The binder covers a surface of the bacterial ribosomal silencing factor RsfS that runs from an acidic loop, across several β-strands, to a neighbouring helical stretch. Aromatic and aliphatic side chains fill much of this patch, with charged ones around them.

Target sequence: MARTIANVLEDKKGEDILLLDIRELTDFTDYFVICSGTSDRMLKALADEVLERVRTMHGMKGRVEGLPQDGWLLIDYVDVVVHLFSPDRRDYYRLEELWGKGKVLLRLQ

Starting design, an 88-residue minibinder: SIEEKPEAFLELIKKYEKEAKKLNISHVYAPPVKQFQENPTKKNLSVVKTALKYVIRLTERTKKLSKEQKEELKKRAKEIIKEIEEKL

Computed backbone of the complex, before any changes:
Amino acid sequence: MARTIANVLEDKKGEDILLLDIRELTDFTDYFVICSGTSDRMLKALADEVLERVRTMHGMKGRVEGLPQDGWLLIDYVDVVVHLFSPDRRDYYRLEELWGKGKVLLRLQ
Amino acid sequence: SIEEKPEAFLELIKKYEKEAKKLNISHVYAPPVKQFQENPTKKNLSVVKTALKYVIRLTERTKKLSKEQKEELKKRAKEIIKEIEEKL
């Protein structure tokens, strides 16, 4: 599922896509998928596409938290958490640095 | 307004952080909290609310806490969220 989400984000023109395996670091999820969107509209479009495609392909509903205008959205699929950031918010949060001991499974630019 | 009383929110968050360290989840809320501390805008406070809602979901899933610890952390997060919503 996580690789599918990364590919969906790439097809929808998401930027700086990163798939991290964090199973060795925590017990609350298995993977992070991190992606940048350059506008509020892009963040919403990325989230809507992921929600639709994952529902169609895997029959799973995601739970969305956050607001596009805030520059951070997340979609929680329990085993996978998708983080959609504005570039500024992503640079501040630096999740990929905080989880730097995680394994990078995929990087799409 | 939130710009007038950021200290009260920061104190509530500090109390929550003490309990949340047991979960090893500070990475979820610490960047939003730090950003709000440095620049206490309504947008940055809304992001703290997002982080707290996410922490509640993570608290349900962990095996590292007792039922009582989970309920206390969720209660504290919900109290902070309610305060944030009243100020937004």

Binder helix 2 lies against target F28, R89, Y92 and Y93, while helix 3 crosses the strands that carry target E65, W72, L74 and D76. Every binding outcome here is a prediction drawn from a modelled structure; neither is measured. Each candidate is made from, and compared with, the best design so far, called the template.

## Candidate 1: V47I and R57K

Together, V47I and R57K in helix 3 decrease predicted affinity. Isoleucine touches the same target residues as valine: D70, W72 and R89. At position 57, arginine's salt bridge to target D76 gives way to one from lysine to target E65, and binder R61 loses its hydrogen bond to the backbone of target F28. Either mutation could be responsible, and neither is kept.

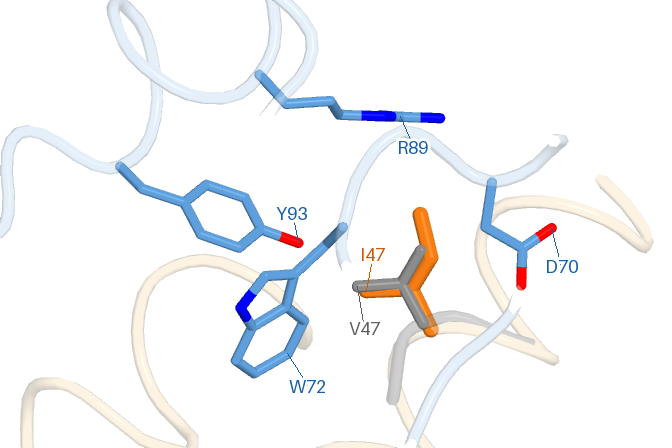
V47I beside target D70, W72, R89 and Y93, with the old side chain gray, the new one orange and target residues blue. In every panel, a dashed line is a polar contact in that particular model; a bond that most other predictions lack is treated as absent in the text.

## Candidate 2: N44E

Predicted affinity decreases with N44E, early in helix 3. Asparagine hydrogen-bonds to target R89, whereas glutamate finds no lasting partner despite its complementary charge. Binder E38 also loses its hydrogen bond to target Y92, so the cost may come from disturbing a small polar network.

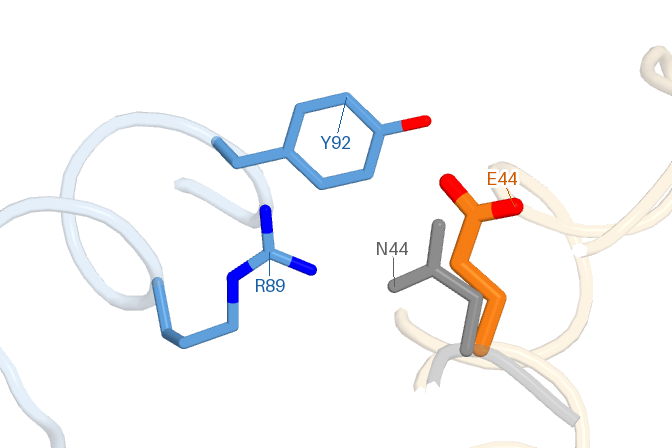
N44E with target R89 and Y92.

## Candidate 3: N44D

N44D also decreases predicted affinity. Aspartate is almost the size of asparagine, yet the same bonds to target R89 and Y92 disappear. Length alone therefore seems an unlikely explanation, and the position appears to prefer a neutral amide to an acid.

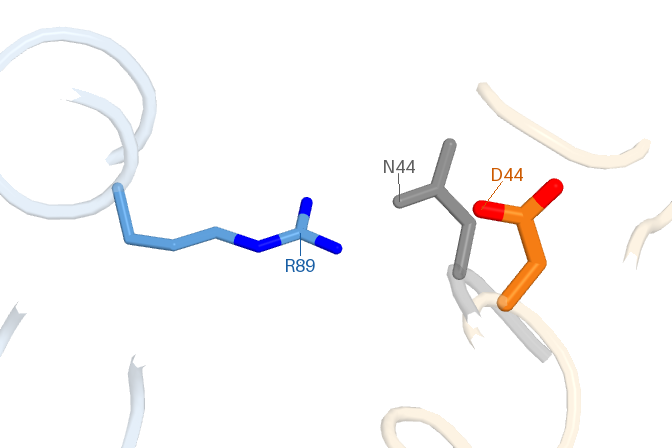
N44D next to target R89.

## Candidate 4: R61L and K64I

Combining R61L in helix 3 with K64I in the following loop decreases predicted affinity sharply. In the template, R61 forms a salt bridge with target D76, bonds to the backbone of target F28 and rests against target V78, while K64 only grazes target D27. The mutant cannot be placed reliably on the target, so its contacts are unknown. Leucine cannot make arginine's polar bonds, a plausible cause, although K64I may contribute.

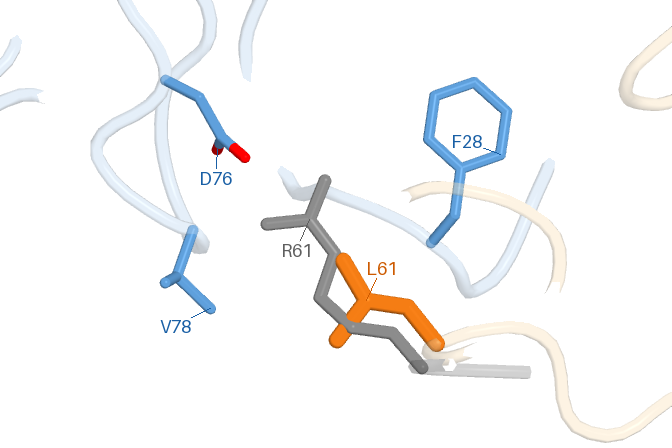
R61L with target F28, D76 and V78.

## Candidate 5: E38W

With E38W in helix 2, predicted affinity decreases. Glutamate accepts a hydrogen bond from target Y92, but tryptophan settles against nothing on the target. Farther away, binder R61 loses its bond to the backbone of target F28. Either loss may matter, and the starting design remains the template.

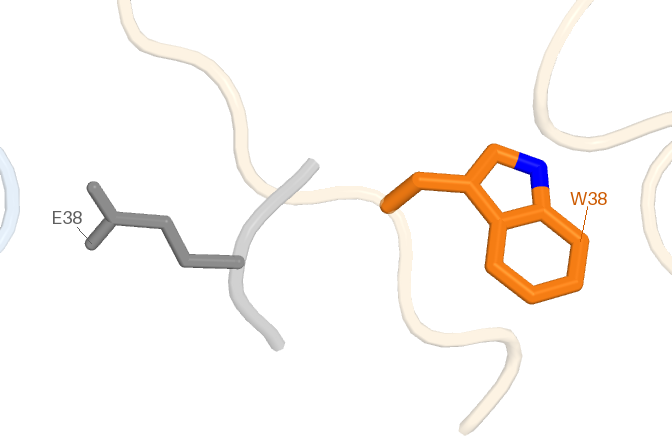
E38W, with the old binder laid onto the new pose and no target residue near enough to draw.

## Candidate 6: H27W

H27W, in helix 2, increases predicted affinity. Histidine only brushes target L98 and W99, whereas tryptophan sits against L98. The larger ring probably buries more of this nonpolar patch. This candidate becomes the template.

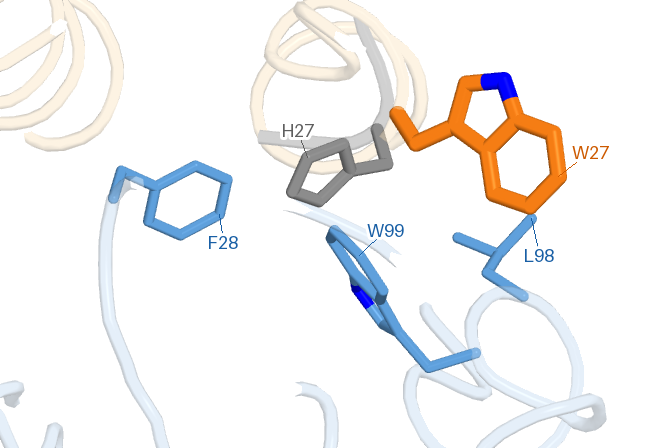
H27W among target F28, L98 and W99.

## Candidate 7: W27K and V28I

Predicted affinity increases when W27K and V28I are made together. Lysine replaces the ring's packing against target L98 with a hydrogen bond to that residue's backbone, and lies along target W99. Next door, valine scarcely reaches target W72, while isoleucine nestles against target F28, F32 and W99. Its extra carbon plausibly fills this aromatic cluster better, but the gain belongs to the pair. Both mutations are carried forward.

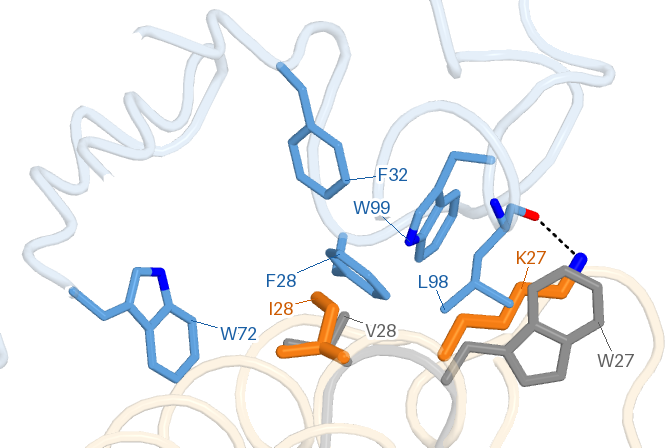
W27K and V28I with target F28, F32, W72, L98 and W99.

## Candidate 8: K34R

K34R in helix 2 leaves predicted affinity about the same. Both side chains merely skim target Y92, so exchanging one positive residue for another here changes little at the interface. The template keeps lysine.

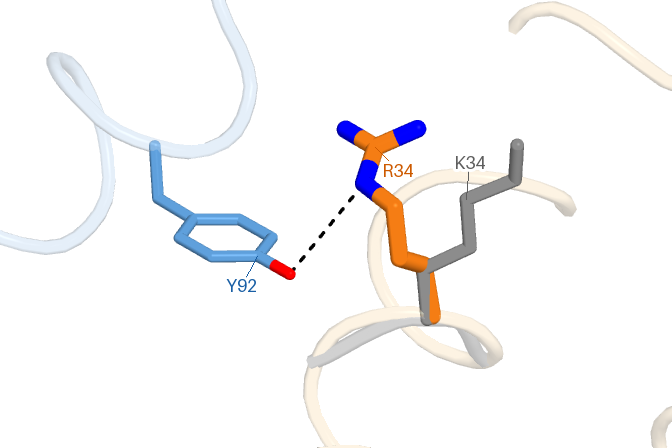
K34R near target Y92.

## Candidate 9: R57V

Predicted affinity holds steady with R57V in helix 3. Arginine forms salt bridges with target E65 and D76 but also sits close to the positive target R63. Valine retains only the packing against R63, and binder K22 gains a hydrogen bond to the backbone of target E24. That bond and relief from repulsion may offset the lost bridges. The mutation is not adopted.

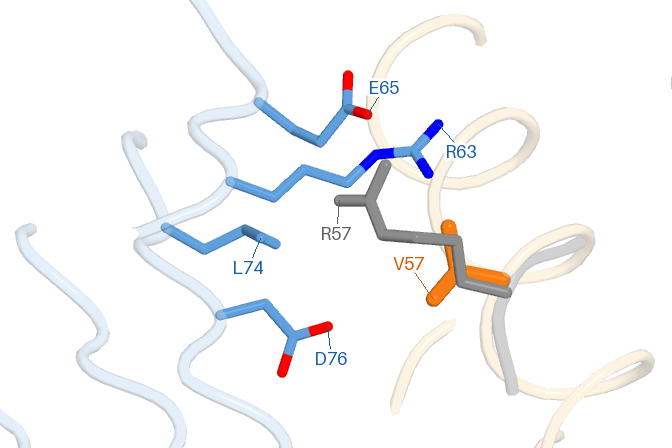
R57V with target R63, E65, L74 and D76.

## Candidate 10: Q35M

Q35M, in helix 2, makes no appreciable difference to predicted affinity. Glutamine hydrogen-bonds to target R89 and leans on target Y92. Methionine lies against both, and its backbone bonds to Y92. The new contacts seem to compensate for the lost amide, and the template stays as it is.

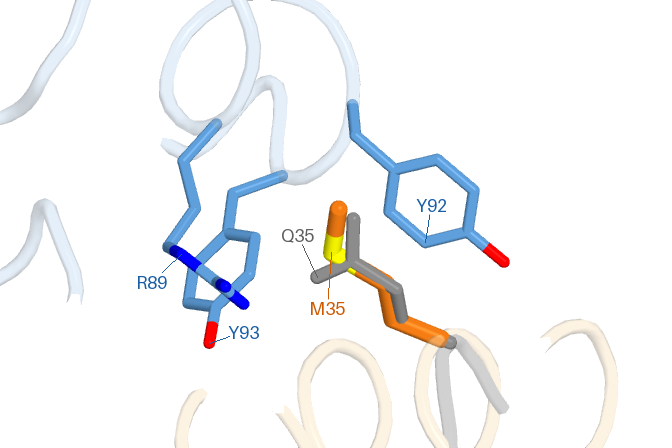
Q35M beside target R89, Y92 and Y93.

## Candidate 11: K27Y and Q35E

A large decrease in predicted affinity follows K27Y with Q35E. Tyrosine spreads over target F28, F32, L95, L98 and W99 but lacks lysine's bond to the L98 backbone. Glutamate turns the hydrogen bond with target R89 into a salt bridge. Meanwhile, binder I28 loses target F32 and W99, and binder P31 loses target L98. The ring may gain its contacts at its neighbours' expense, though the two mutations are not separated here.

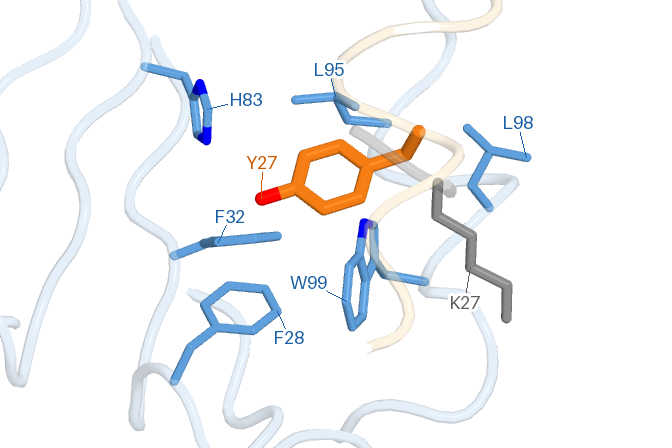
K27Y among target F28, F32, H83, L95, L98 and W99.

## Candidate 12: I28V and Q35F

Pairing I28V with Q35F decreases predicted affinity. Valine hardly reaches target F28, F32 and W99, which isoleucine holds closely. Phenylalanine rests against target R89 and Y92 without glutamine's hydrogen bond. Binder K43 also comes near the like charge of target R89, and binder R57 loses its bridge to target E65. An underfilled aromatic cluster is a likely contributor, but not the only possible one.

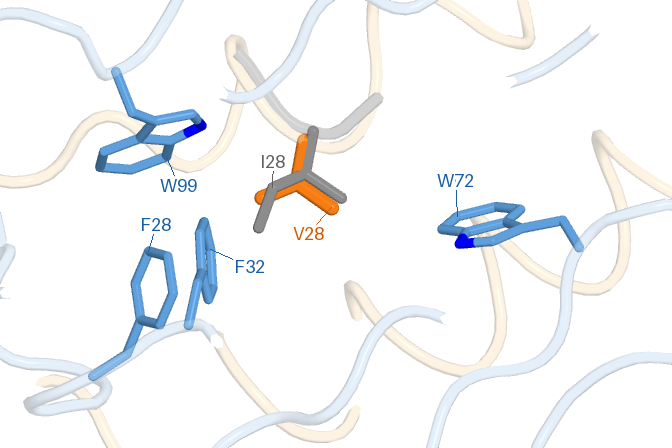
I28V with target F28, F32, W72 and W99.

## Candidate 13: V47E and Y54L

With V47E and Y54L in helix 3, predicted affinity is essentially unchanged. Glutamate gives up valine's contact with target W72 but adds a salt bridge to target R89 and a hydrogen bond to target Y93. Leucine keeps tyrosine's contact with target L74 and loses target V81. Gains and losses may cancel, and neither mutation is retained.

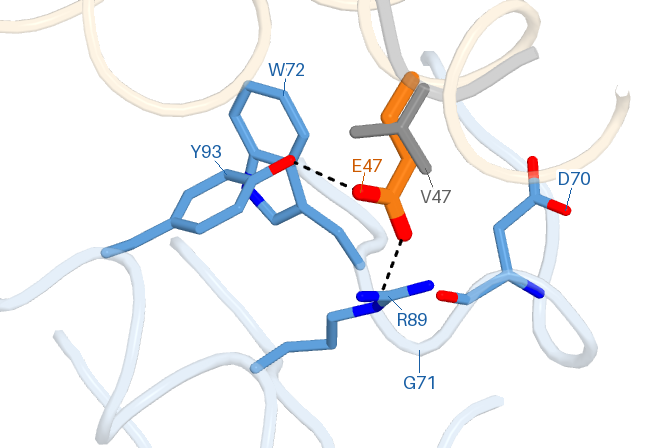
V47E beside target D70, G71, W72, R89 and Y93.

## Candidate 14: I28D and R57V

Predicted affinity decreases steeply with I28D and R57V. Aspartate hydrogen-bonds to target W99 but abandons isoleucine's packing in the aromatic cluster, and binder L23 and N24 lose their hydrogen bonds to target T26 and L25. Valine again gives up arginine's salt bridges. Since R57V alone is neutral on this template, I28D is the likely cause, presumably because a charge is costly to bury among aromatic rings.

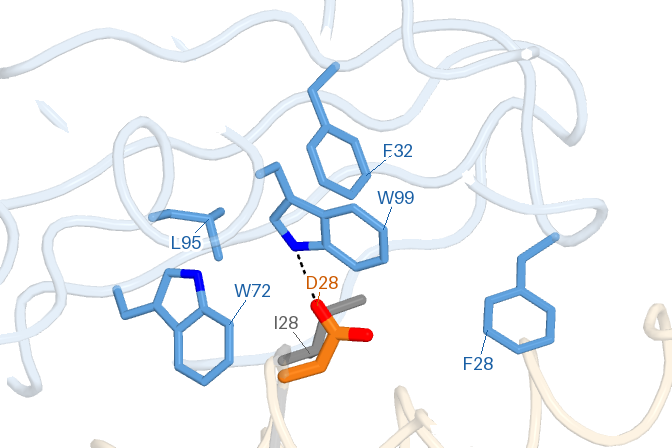
I28D among target F28, F32, W72, L95 and W99.

## Candidate 15: K27F

K27F on its own greatly decreases predicted affinity. Phenylalanine touches target L98 and W99 but cannot make lysine's hydrogen bond to the L98 backbone, and the backbone of binder L23 loses its bond to target T26. Tryptophan does improve on histidine here while position 28 is valine, so rings are not excluded outright. Beside I28, however, a flexible hydrogen-bond donor appears to fit much better.

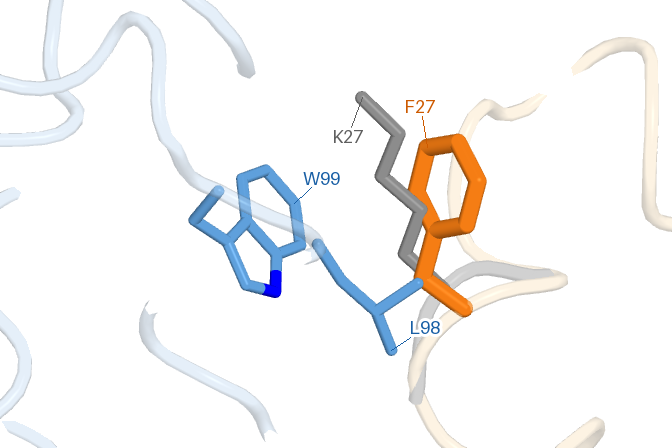
K27F with target L98 and W99.

## Candidate 16: K22H and E38F

The loop mutation K22H, together with E38F in helix 2, leaves predicted affinity roughly level. Lysine touches target E24 and L25, and histidine only L25. Phenylalanine loses glutamate's bond to target Y92 and finds no stable replacement. That bond thus seems dispensable here, and the contacts do not clearly explain why E38W is costly on the starting design while this pair is tolerated. The template is unchanged.

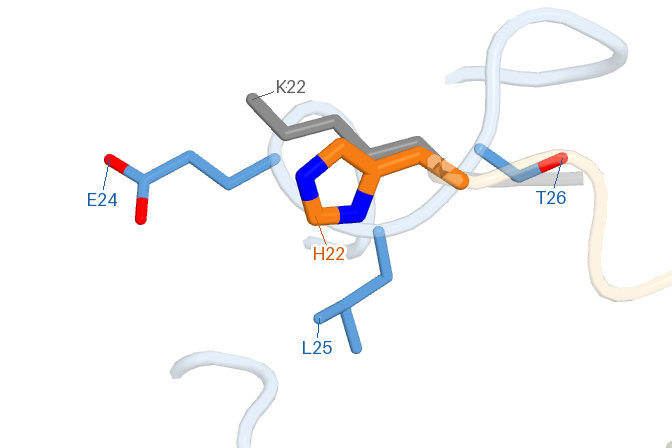
K22H near target E24, L25 and T26.

## Candidate 17: K63R

No real shift in predicted affinity comes from K63R, in the loop after helix 3. Both residues hydrogen-bond to target D27 through their backbone, which probably makes the side-chain swap unimportant. Lysine stays.

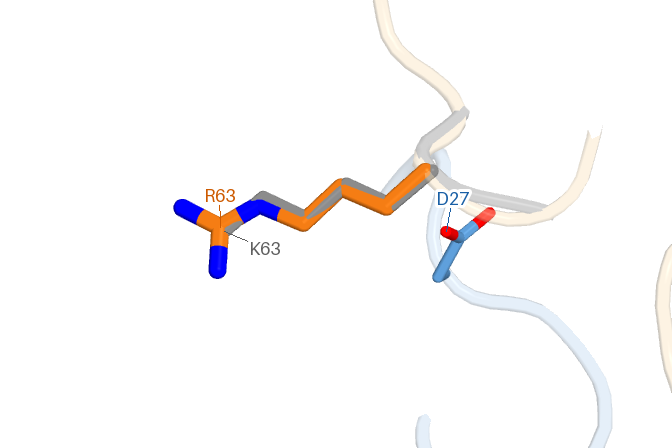
K63R next to target D27.

## Candidate 18: Q35Y

Predicted affinity stays about where it is with Q35Y. Tyrosine lies against target R89 and Y92, apparently trading glutamine's hydrogen bond for packing, much as methionine does. The template keeps glutamine.

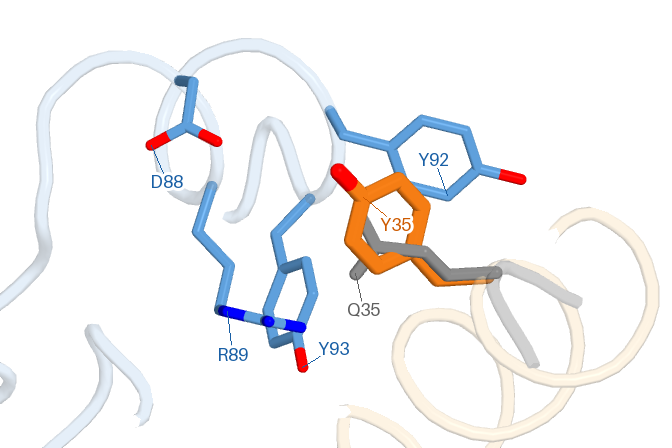
Q35Y with target D88, R89, Y92 and Y93.

## Candidate 19: R61K

R61K has little effect on predicted affinity. Lysine preserves the salt bridge to target D76 and rests against target F28 instead of V78. Alongside the large decrease with R61L and K64I, this suggests that positive charge matters more here than arginine's shape. The mutation is not carried forward.

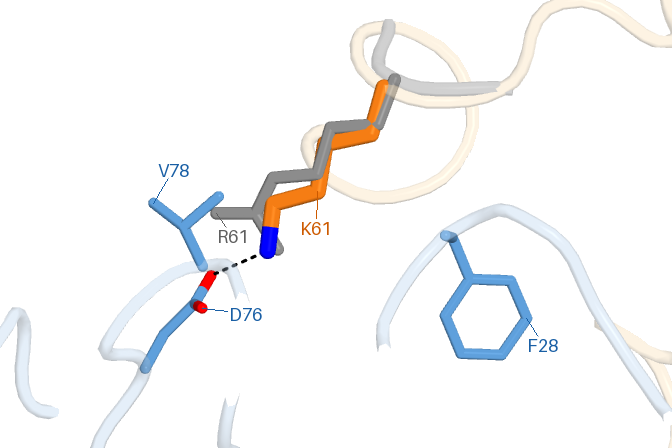
R61K beside target F28, D76 and V78.

## The resulting design

The best design overall is candidate 7. It differs from the start by H27K and V28I, has far higher predicted affinity, and its interface is modelled with confidence.

Final sequence: SIEEKPEAFLELIKKYEKEAKKLNISKIYAPPVKQFQENPTKKNLSVVKTALKYVIRLTERTKKLSKEQKEELKKRAKEIIKEIEEKL

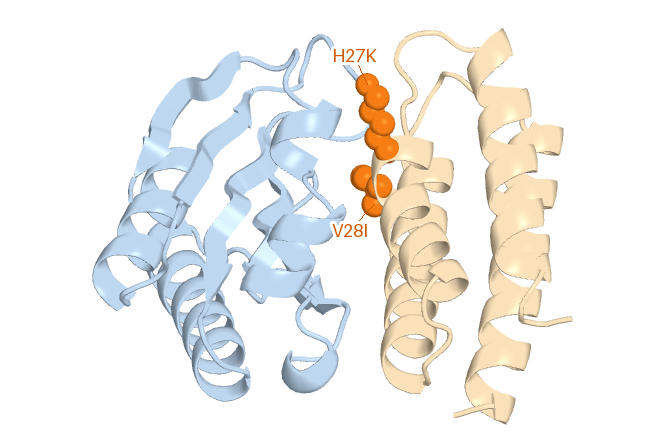
The final complex, with the target pale blue, the binder pale orange and the side chains changed by H27K and V28I as orange spheres.

## What this target wants

The predictions favor a well-fitted pair of residues early in binder helix 2. Position 28 does best with isoleucine, a branched nonpolar side chain that reaches target F28, F32 and W99. Beside it, position 27 favors lysine, which lies along target W99 and bonds to the backbone of target L98. On helix 3, they favor asparagine at 44 for target R89 and, less certainly, a positive residue at 61 for target D76. Binder V47, T50, A51 and Y54 cover the strands around target W72 and L74, though none is tested alone.

Predicted affinity tolerates the single substitutions tried at binder positions 34, 35, 57 and 63. The predictions argue against an acid at 28 or 44, tryptophan at 38, and phenylalanine or possibly tyrosine at 27 next to I28. Added contacts at one position appear worthwhile only if its neighbours keep their own packing and hydrogen bonds.